Minibinder design against redox-active disulfide protein 1

A methionine, with its long, flexible, sulfur-bearing side chain, sits in a loop of the target, redox-active disulfide protein 1 from Methanococcales. The surrounding site includes other loops, a strand and parts of helices.

The target sequence is: MLIEVFTSPMCPHCPAAKKVVEDVVGKLSCDDIEVKYIDVTEDPGSVDKYSIMAVPTIVVDGEVAFVGAPSKEQFENYLREKLNR

The starting binder, 92 residues long, is: SPAERFFAQFGTPAPLFRVRARRLREQGALDPDLSEEETRRYVFELFREAVERDEDFDEWMRALRSGDARVARRFFDHIARRMIRLARRRLQ

Predicted structure:
């Protein structure tokens, strides 16, 4: 599973999204989860590929999952369903 | 205003304007003589107008809060199309 978190410098909601992702991924303790942080100012190809219009945006296995920072509960529920747990 | 509510929920799209400018240029919807600074201001203005003039904005924001990924993709595509239409109108 690949989690791509689209961020930018000075993004006010990006720290919250990073914390949610790190806390939930850490809680699940799954070796099969990779997290990448993508700075939209440095990777226009990925921004274009997913039509990213806001940060933060969380993409999981090539599908846009959340726009904005989700709650820990929302993100954990999403990942558990994706992992059949 | 609608744009201010979008920015409060999702942050400003300013870092994304380079990608949006490329899309507009590919569609023939951007004056090729604009400087980089003028282009960024123009794209930001188009985004604001597209969001502020959307009659279904409250419905979109309500649906986006549900966290449905298909809604998010549809909303982004919808706004991108509105930006192109607005840009073409200004060139005519």
């Amino acid at each position: 599973m690949l989690i791509e978190v689209f961020t930018s410098p000075m993004c006010p909601h990006c720290p919250a999204a990073k914390k949610v992702v790190e806390d939930v991924v850490g809680k699940l303790s799954c070796d099969d989860i990779e997290v990448k942080y993508i700075d939209v100012t440095e990777d226009p190809g990925s921004v274009d590929k997913y039509s990213i219009m806001a940060v933060p945006t969380i993409v999981v296995d090539g599908e846009v999952a959340f726009v904005g920072a989700p709650s820990k509960e929302q993100f954990e529920n999403y990942l558990r369903e994706k992992l059949n747990r | 205003s609608p744009a201010e509510r979008f920015f409060a929920q999702f942050g400003t799209p300013a870092p994304l304007f380079r990608v949006r400018a490329r899309r507009l240029r590919e569609q023939g919807a951007l004056d090729p003589d604009l400087s980089e600074e003028e282009t960024r201001r123009y794209v930001f203005e188009l985004f604001r107008e597209a969001v502020e003039r959307d009659e279904d904005f409250d419905e979109w924001m309500r649906a986006l809060r549900s966290g449905d990924a298909r809604v998010a993709r549809r909303f982004f595509d919808h706004i991108a199309r509105r930006m192109i239409r607005l840009a073409r109108r200004r060139l005519q």

All structures and binding changes here are computed predictions, not measurements. Each design is made from, and compared with, the best one so far, called the template. The first template is the starting binder, which the model cannot place on the target with confidence.

The Leu16→Glu variant, modelled with the target, is seemingly a weaker binder. The substitution puts a negative charge in place of a hydrophobic side chain in the binder's second helix. Neither version docks reliably, so contacts cannot explain the difference. Leu16 stays.

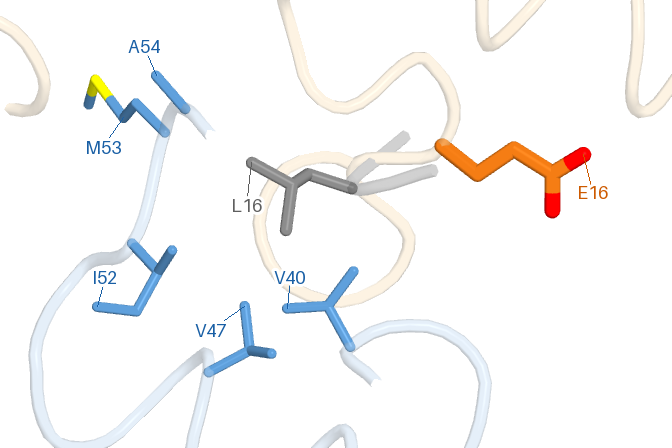
Leu16→Glu, with the old side chain in gray, the new one in orange and target residues, including Ile52, Met53 and Ala54, in blue. The close-ups each come from a single predicted structure, whose polar contacts are dashed; the text goes by what most predictions agree on, which may be fewer bonds.

Pro13→Ser + Leu16→Phe is a predicted improvement. The binder now takes a defined position, with its Phe16 against target Met53, while its Ser13 makes no lasting contact. Removing proline may ease the formation of the second helix, or the ring may supply useful packing; this design cannot separate the two. Both substitutions enter the template.

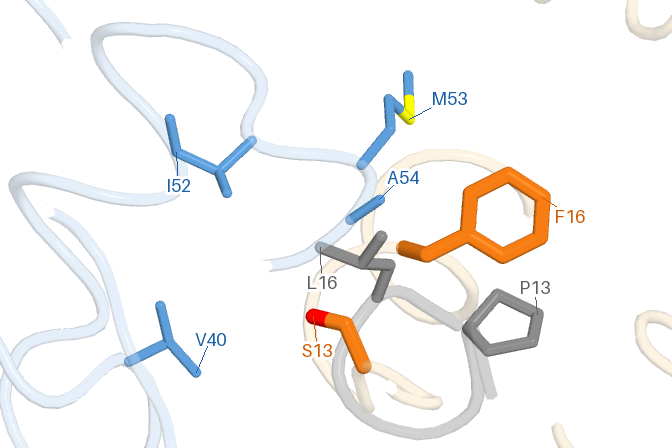
Pro13→Ser + Leu16→Phe near target Val40, Ile52, Met53 and Ala54, with the old binder laid onto the new pose.

Ser13→Tyr seems to hurt binding in the model. Although the serine has no stable contact to lose, the binder's placement becomes uncertain with tyrosine. A bulky ring may be hard to accommodate at this end of the helix. The template keeps Ser13.

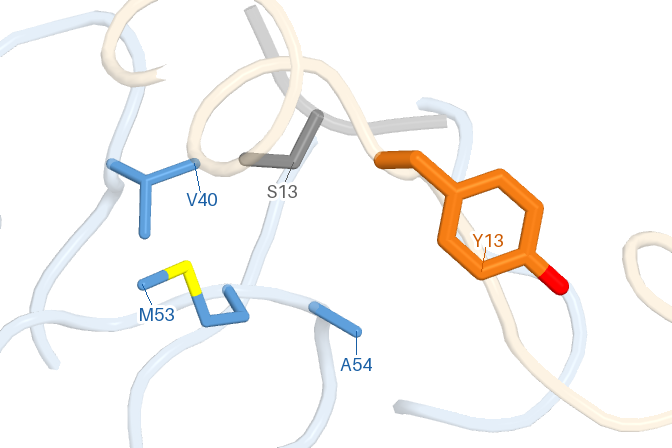
Ser13→Tyr beside target Val40, Met53 and Ala54.

Ala72→Leu in the binder is predicted to weaken binding greatly. Ala72, in the fifth helix, rests against Val67 of the target strand, and with leucine no convincing complex forms. The likely reason is a close fit with room for a methyl group and little more. Ala72 is retained.

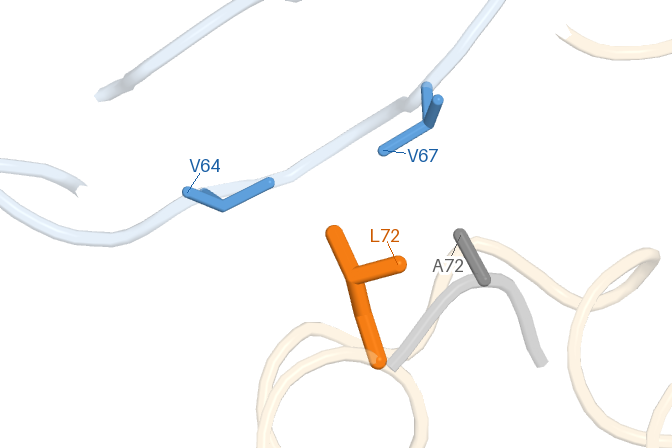
Ala72→Leu with target Val64 and Val67.

For Ala69→Lys, the model returns impaired binding. Binder Ala69, also in the fifth helix, lies against target Val64 and Ala65 and shares a backbone hydrogen bond with the latter. The lysine variant has no dependable placement, perhaps because a long, charged side chain suits this nonpolar stretch poorly. The alanine remains.

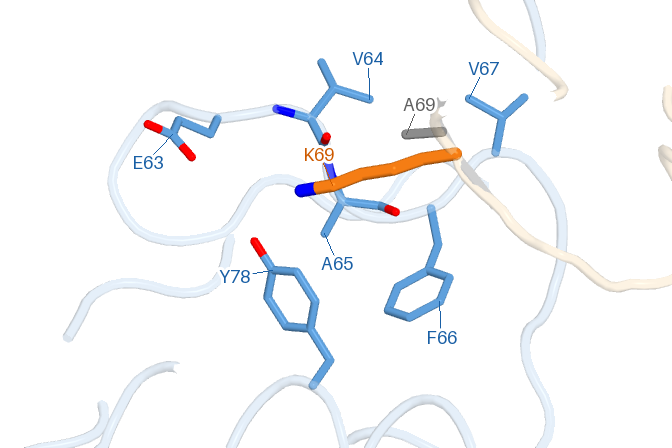
Ala69→Lys laid onto the earlier design's pose, with target Glu63 through Val67 and Tyr78.

Modelled in complex with the target, the Gly67→Asn variant appears to be a stronger binder. The glycine, in a binder loop, offers only a backbone hydrogen bond to target Val67. Asparagine keeps that bond, packs against target Gly68 and Pro70, and hydrogen-bonds to target Gln74 and the backbone of target Ala69. Its short amide seems well matched to these polar groups.

Elsewhere, the backbone bond to target Val55 passes from binder Gly11 to Phe10, and binder Thr12 and Val19 come to rest on target Ser8 and Ser51, respectively. Asn67 joins the template.

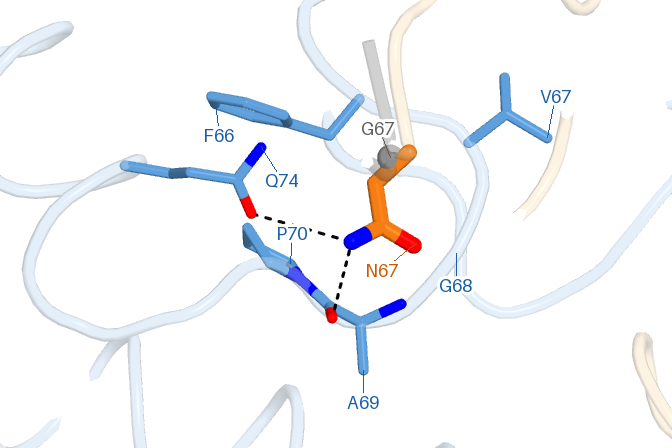
Gly67→Asn with target Phe66 through Pro70 and Gln74.

Phe10→Leu + Leu64→Ile comes out as a large predicted impairment. Binder Phe10, in the first helix, packs against target Ala54 and Val67 besides making its backbone bond, whereas binder Leu64, in the fourth, only grazes target Val67. The variant cannot be docked with confidence. Loss of the ring is the more obvious suspect, but a β-branched isoleucine could also strain its helix. Neither is kept.

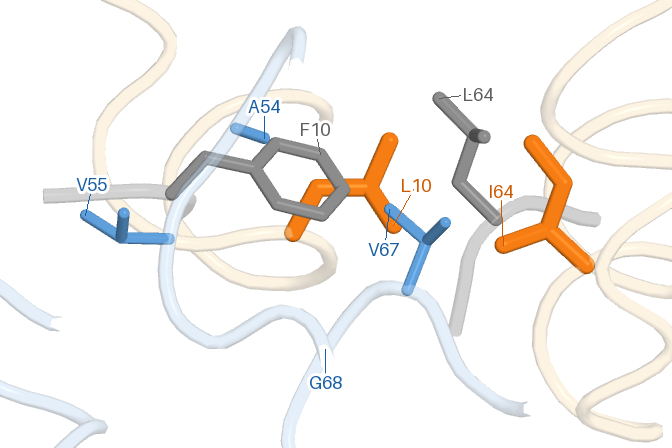
Phe10→Leu + Leu64→Ile with target Ala54, Val55, Val67 and Gly68.

Pro15→Val + Phe16→Arg seems to hurt modelled binding badly. In the template, Pro15 sits against target Val40 and Phe16 against target Met53; with both replaced, the binder finds no clear position. A charge on this hydrophobic patch is plausibly costly, though losing proline's rigid shape may matter too. The template is unchanged.

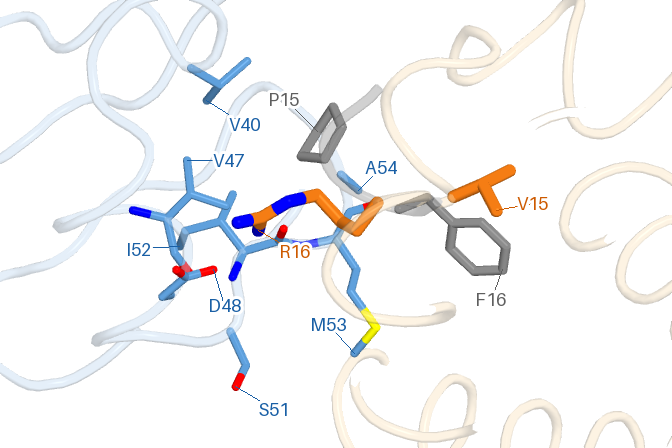
Pro15→Val + Phe16→Arg laid onto the earlier design's pose, near target residues including Val40, Val47 and Met53.

Ser66→Thr in the binder is expected to leave binding about as it is. This fourth-helix residue hydrogen-bonds to target Gln74 through its backbone, which either amino acid can do. Binder Thr12 loses its contact with target Val55 at no evident cost. Ser66 stays.

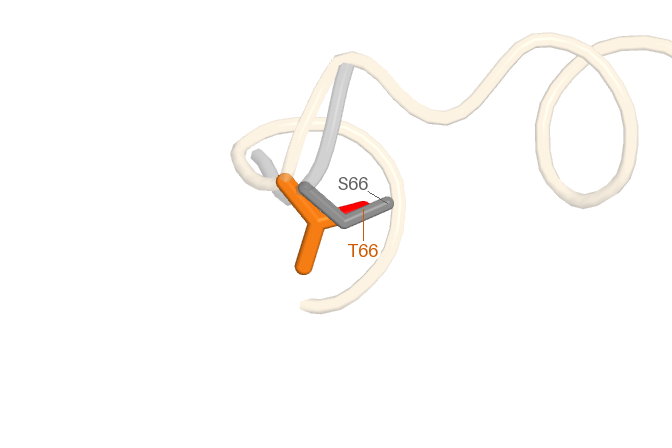
Ser66→Thr, with no target residue close enough to be drawn.

The model's output for Arg20→Met is improved binding. The arginine, in the second helix, only brushes target Met53, while the methionine packs against it. A flexible, uncharged side chain probably makes a better neighbor for the target's methionine and extends the hydrophobic contact made by binder Phe16. Met20 is carried forward.

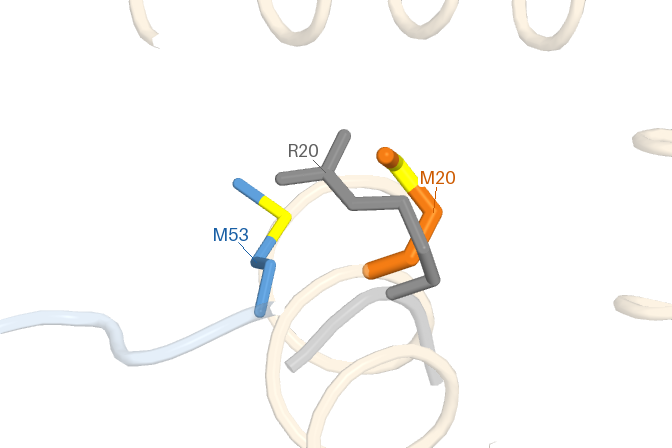
Arg20→Met beside target Met53.

The Phe17→Leu variant looks like a stronger binder in the modelled complex. Neither side chain holds a contact with the target, and the only other change is that binder Thr12 leaves target Val55, as it does with the neutral Ser66→Thr. The contacts do not explain the gain, which may arise within the binder. Leu17 enters the template.

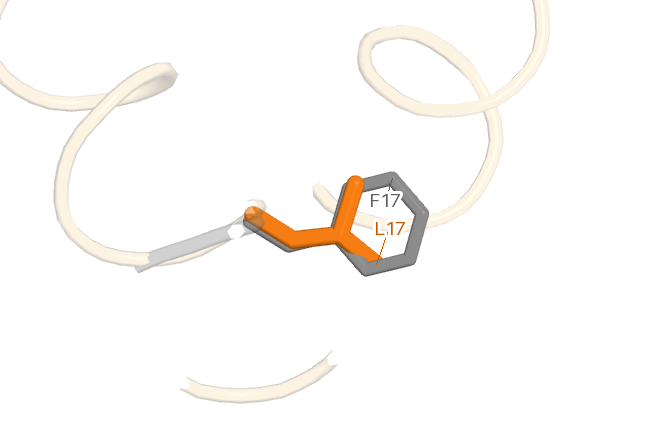
Phe17→Leu, with no target residue near enough to show.

Arg18→Ile is computed to be a severe impairment. Arg18, in the binder's second helix, forms a salt bridge with Asp48 on a target helix. Isoleucine lacks both the reach and the charge, and makes no sustained contact, which suggests that the charge pair is an important anchor. Arg18 is retained.

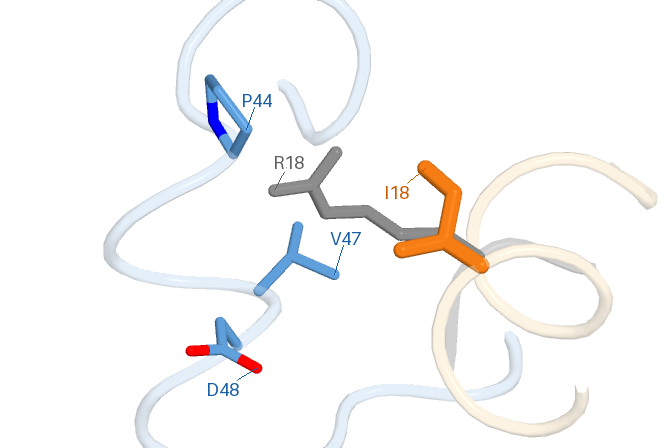
Arg18→Ile with target Pro44, Val47 and Asp48.

Gly11→Val + Ala69→Tyr appears to do great harm to predicted binding. In a binder loop, Gly11 only skims target Pro12 and Val55, while valine packs against target Ala54. Binder Tyr69 keeps the alanine's contacts with target Val64 and Ala65, bonds to the latter's backbone and also reaches target Met53 and Val67.

However, the whole binder shifts. Its Phe10 loses both the packing against target Ala54 and the backbone bond to target Val55, which passes to binder Thr12. Binder Pro15 moves from target Val40 to Val55, and the backbone of binder Phe7 bonds to target His13. The new contacts apparently do not make up for the displaced ones, though neither substitution can be blamed alone. Both are dropped.

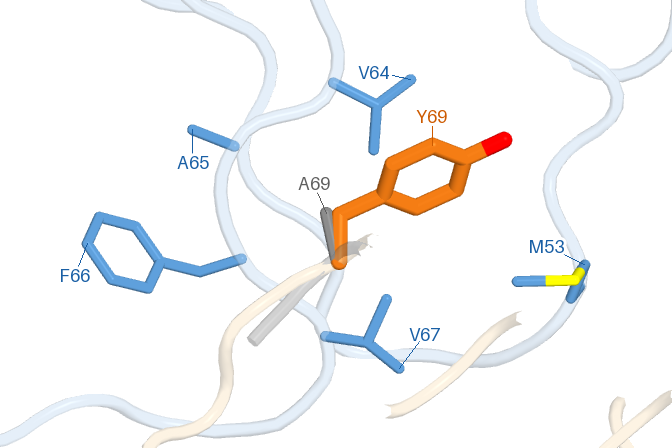
Ala69→Tyr with target Met53 and Val64 through Val67.

Phe16→Leu in the binder is predicted to strengthen binding. Both side chains lie against target Met53, so the contacts alone do not distinguish them; the smaller leucine may fit better beside binder Met20. This restores the starting residue, hinting that Pro13→Ser drives the earlier joint gain, although the template has since changed elsewhere. Leu16 is carried forward.

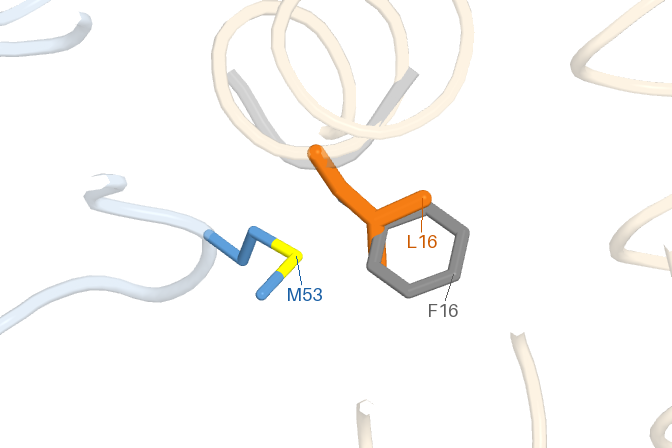
Phe16→Leu beside target Met53.

For Leu16→Ser, the model gives sharply impaired binding. Serine still touches target Met53 and even adds a hydrogen bond to the backbone of target Ile52, but it offers much less nonpolar surface. Together with the glutamate and arginine designs, this suggests that the position needs hydrophobic bulk more than a polar bond. Leu16 stays.

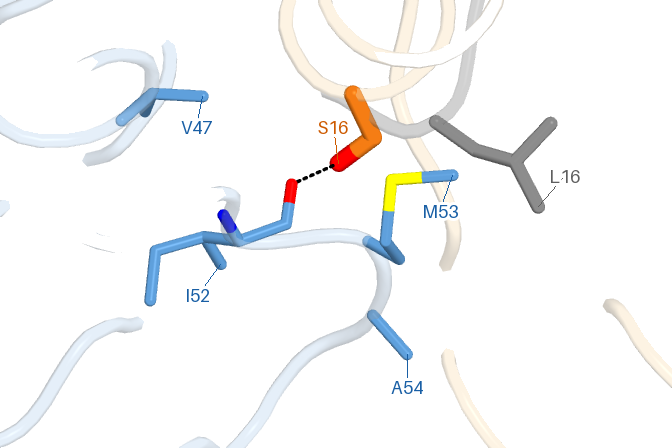
Leu16→Ser with target Val47, Ile52, Met53 and Ala54.

The Ala3→Ser variant, modelled on the target, is seemingly no different as a binder. Neither residue engages the target from this position early in the first helix, so a small polar group probably has little to disturb. The template keeps Ala3.

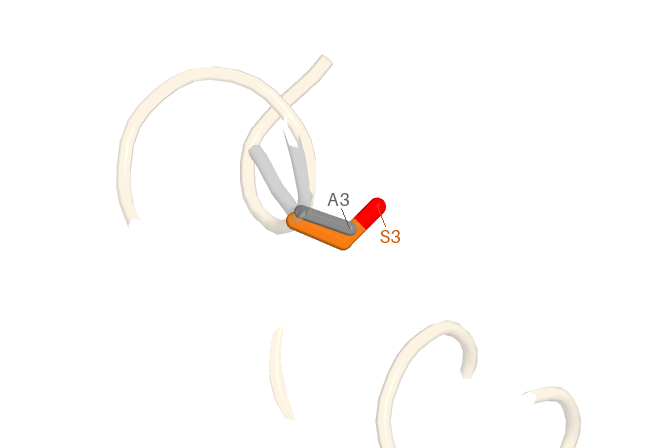
Ala3→Ser, with no target residue within drawing range.

Phe6→Met registers as a large predicted impairment. Neither residue has a persistent target contact, yet binder Arg18 loses its packing against target Pro44, binder Met20 comes off target Met53, and binder Thr12 regains target Val55. The first-helix ring may support the binder's fold and so hold the second helix in position. Phe6 is retained.

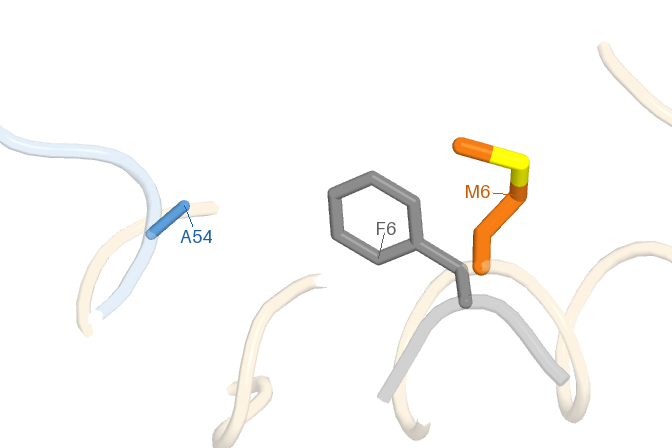
Phe6→Met with target Ala54.

The best design overall carries Pro13→Ser + Phe17→Leu + Arg20→Met + Gly67→Asn. It is predicted to bind far better than the starting binder, and its interface is modelled with confidence.

Its sequence is: SPAERFFAQFGTSAPLLRVMARRLREQGALDPDLSEEETRRYVFELFREAVERDEDFDEWMRALRSNDARVARRFFDHIARRMIRLARRRLQ

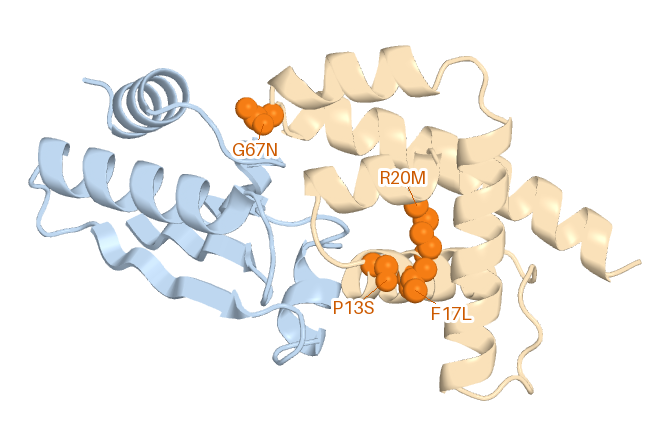
The final complex, with the target in pale blue, the binder in pale orange and the side chains that differ from the start as orange spheres.

The predictions favor a binder that surrounds target Met53 with nonpolar side chains, here Pro15, Leu16, Val19, Met20 and Phe76. Leucine does best among the residues tried at binder position 16, and methionine outperforms arginine at position 20. Beside this patch, they favor positive charge facing target Asp48, which forms salt bridges with binder Arg18 and Arg22, although only Arg18 is tested by substitution.

Along the target strand and its neighboring loops, the predictions favor close packing and backbone hydrogen bonds. Binder Phe10 lies against target Ala54 and Val67 and bonds to the backbone of target Val55, while the small binder residues Ala69 and Ala72 sit against the strand. An asparagine at binder position 67 engages the target from Val67 through Pro70 and reaches target Gln74, which also bonds to the backbone of binder Ser66.

On the binder, the model disfavors polar or charged residues at position 16, loss of the arginine at 18, and the larger side chains tried at 13, 69 and 72. It also favors keeping Phe6, despite that residue's lack of a steady target contact. Added contacts are no guarantee of better predicted binding when they come with a shifted pose or the loss of hydrophobic packing.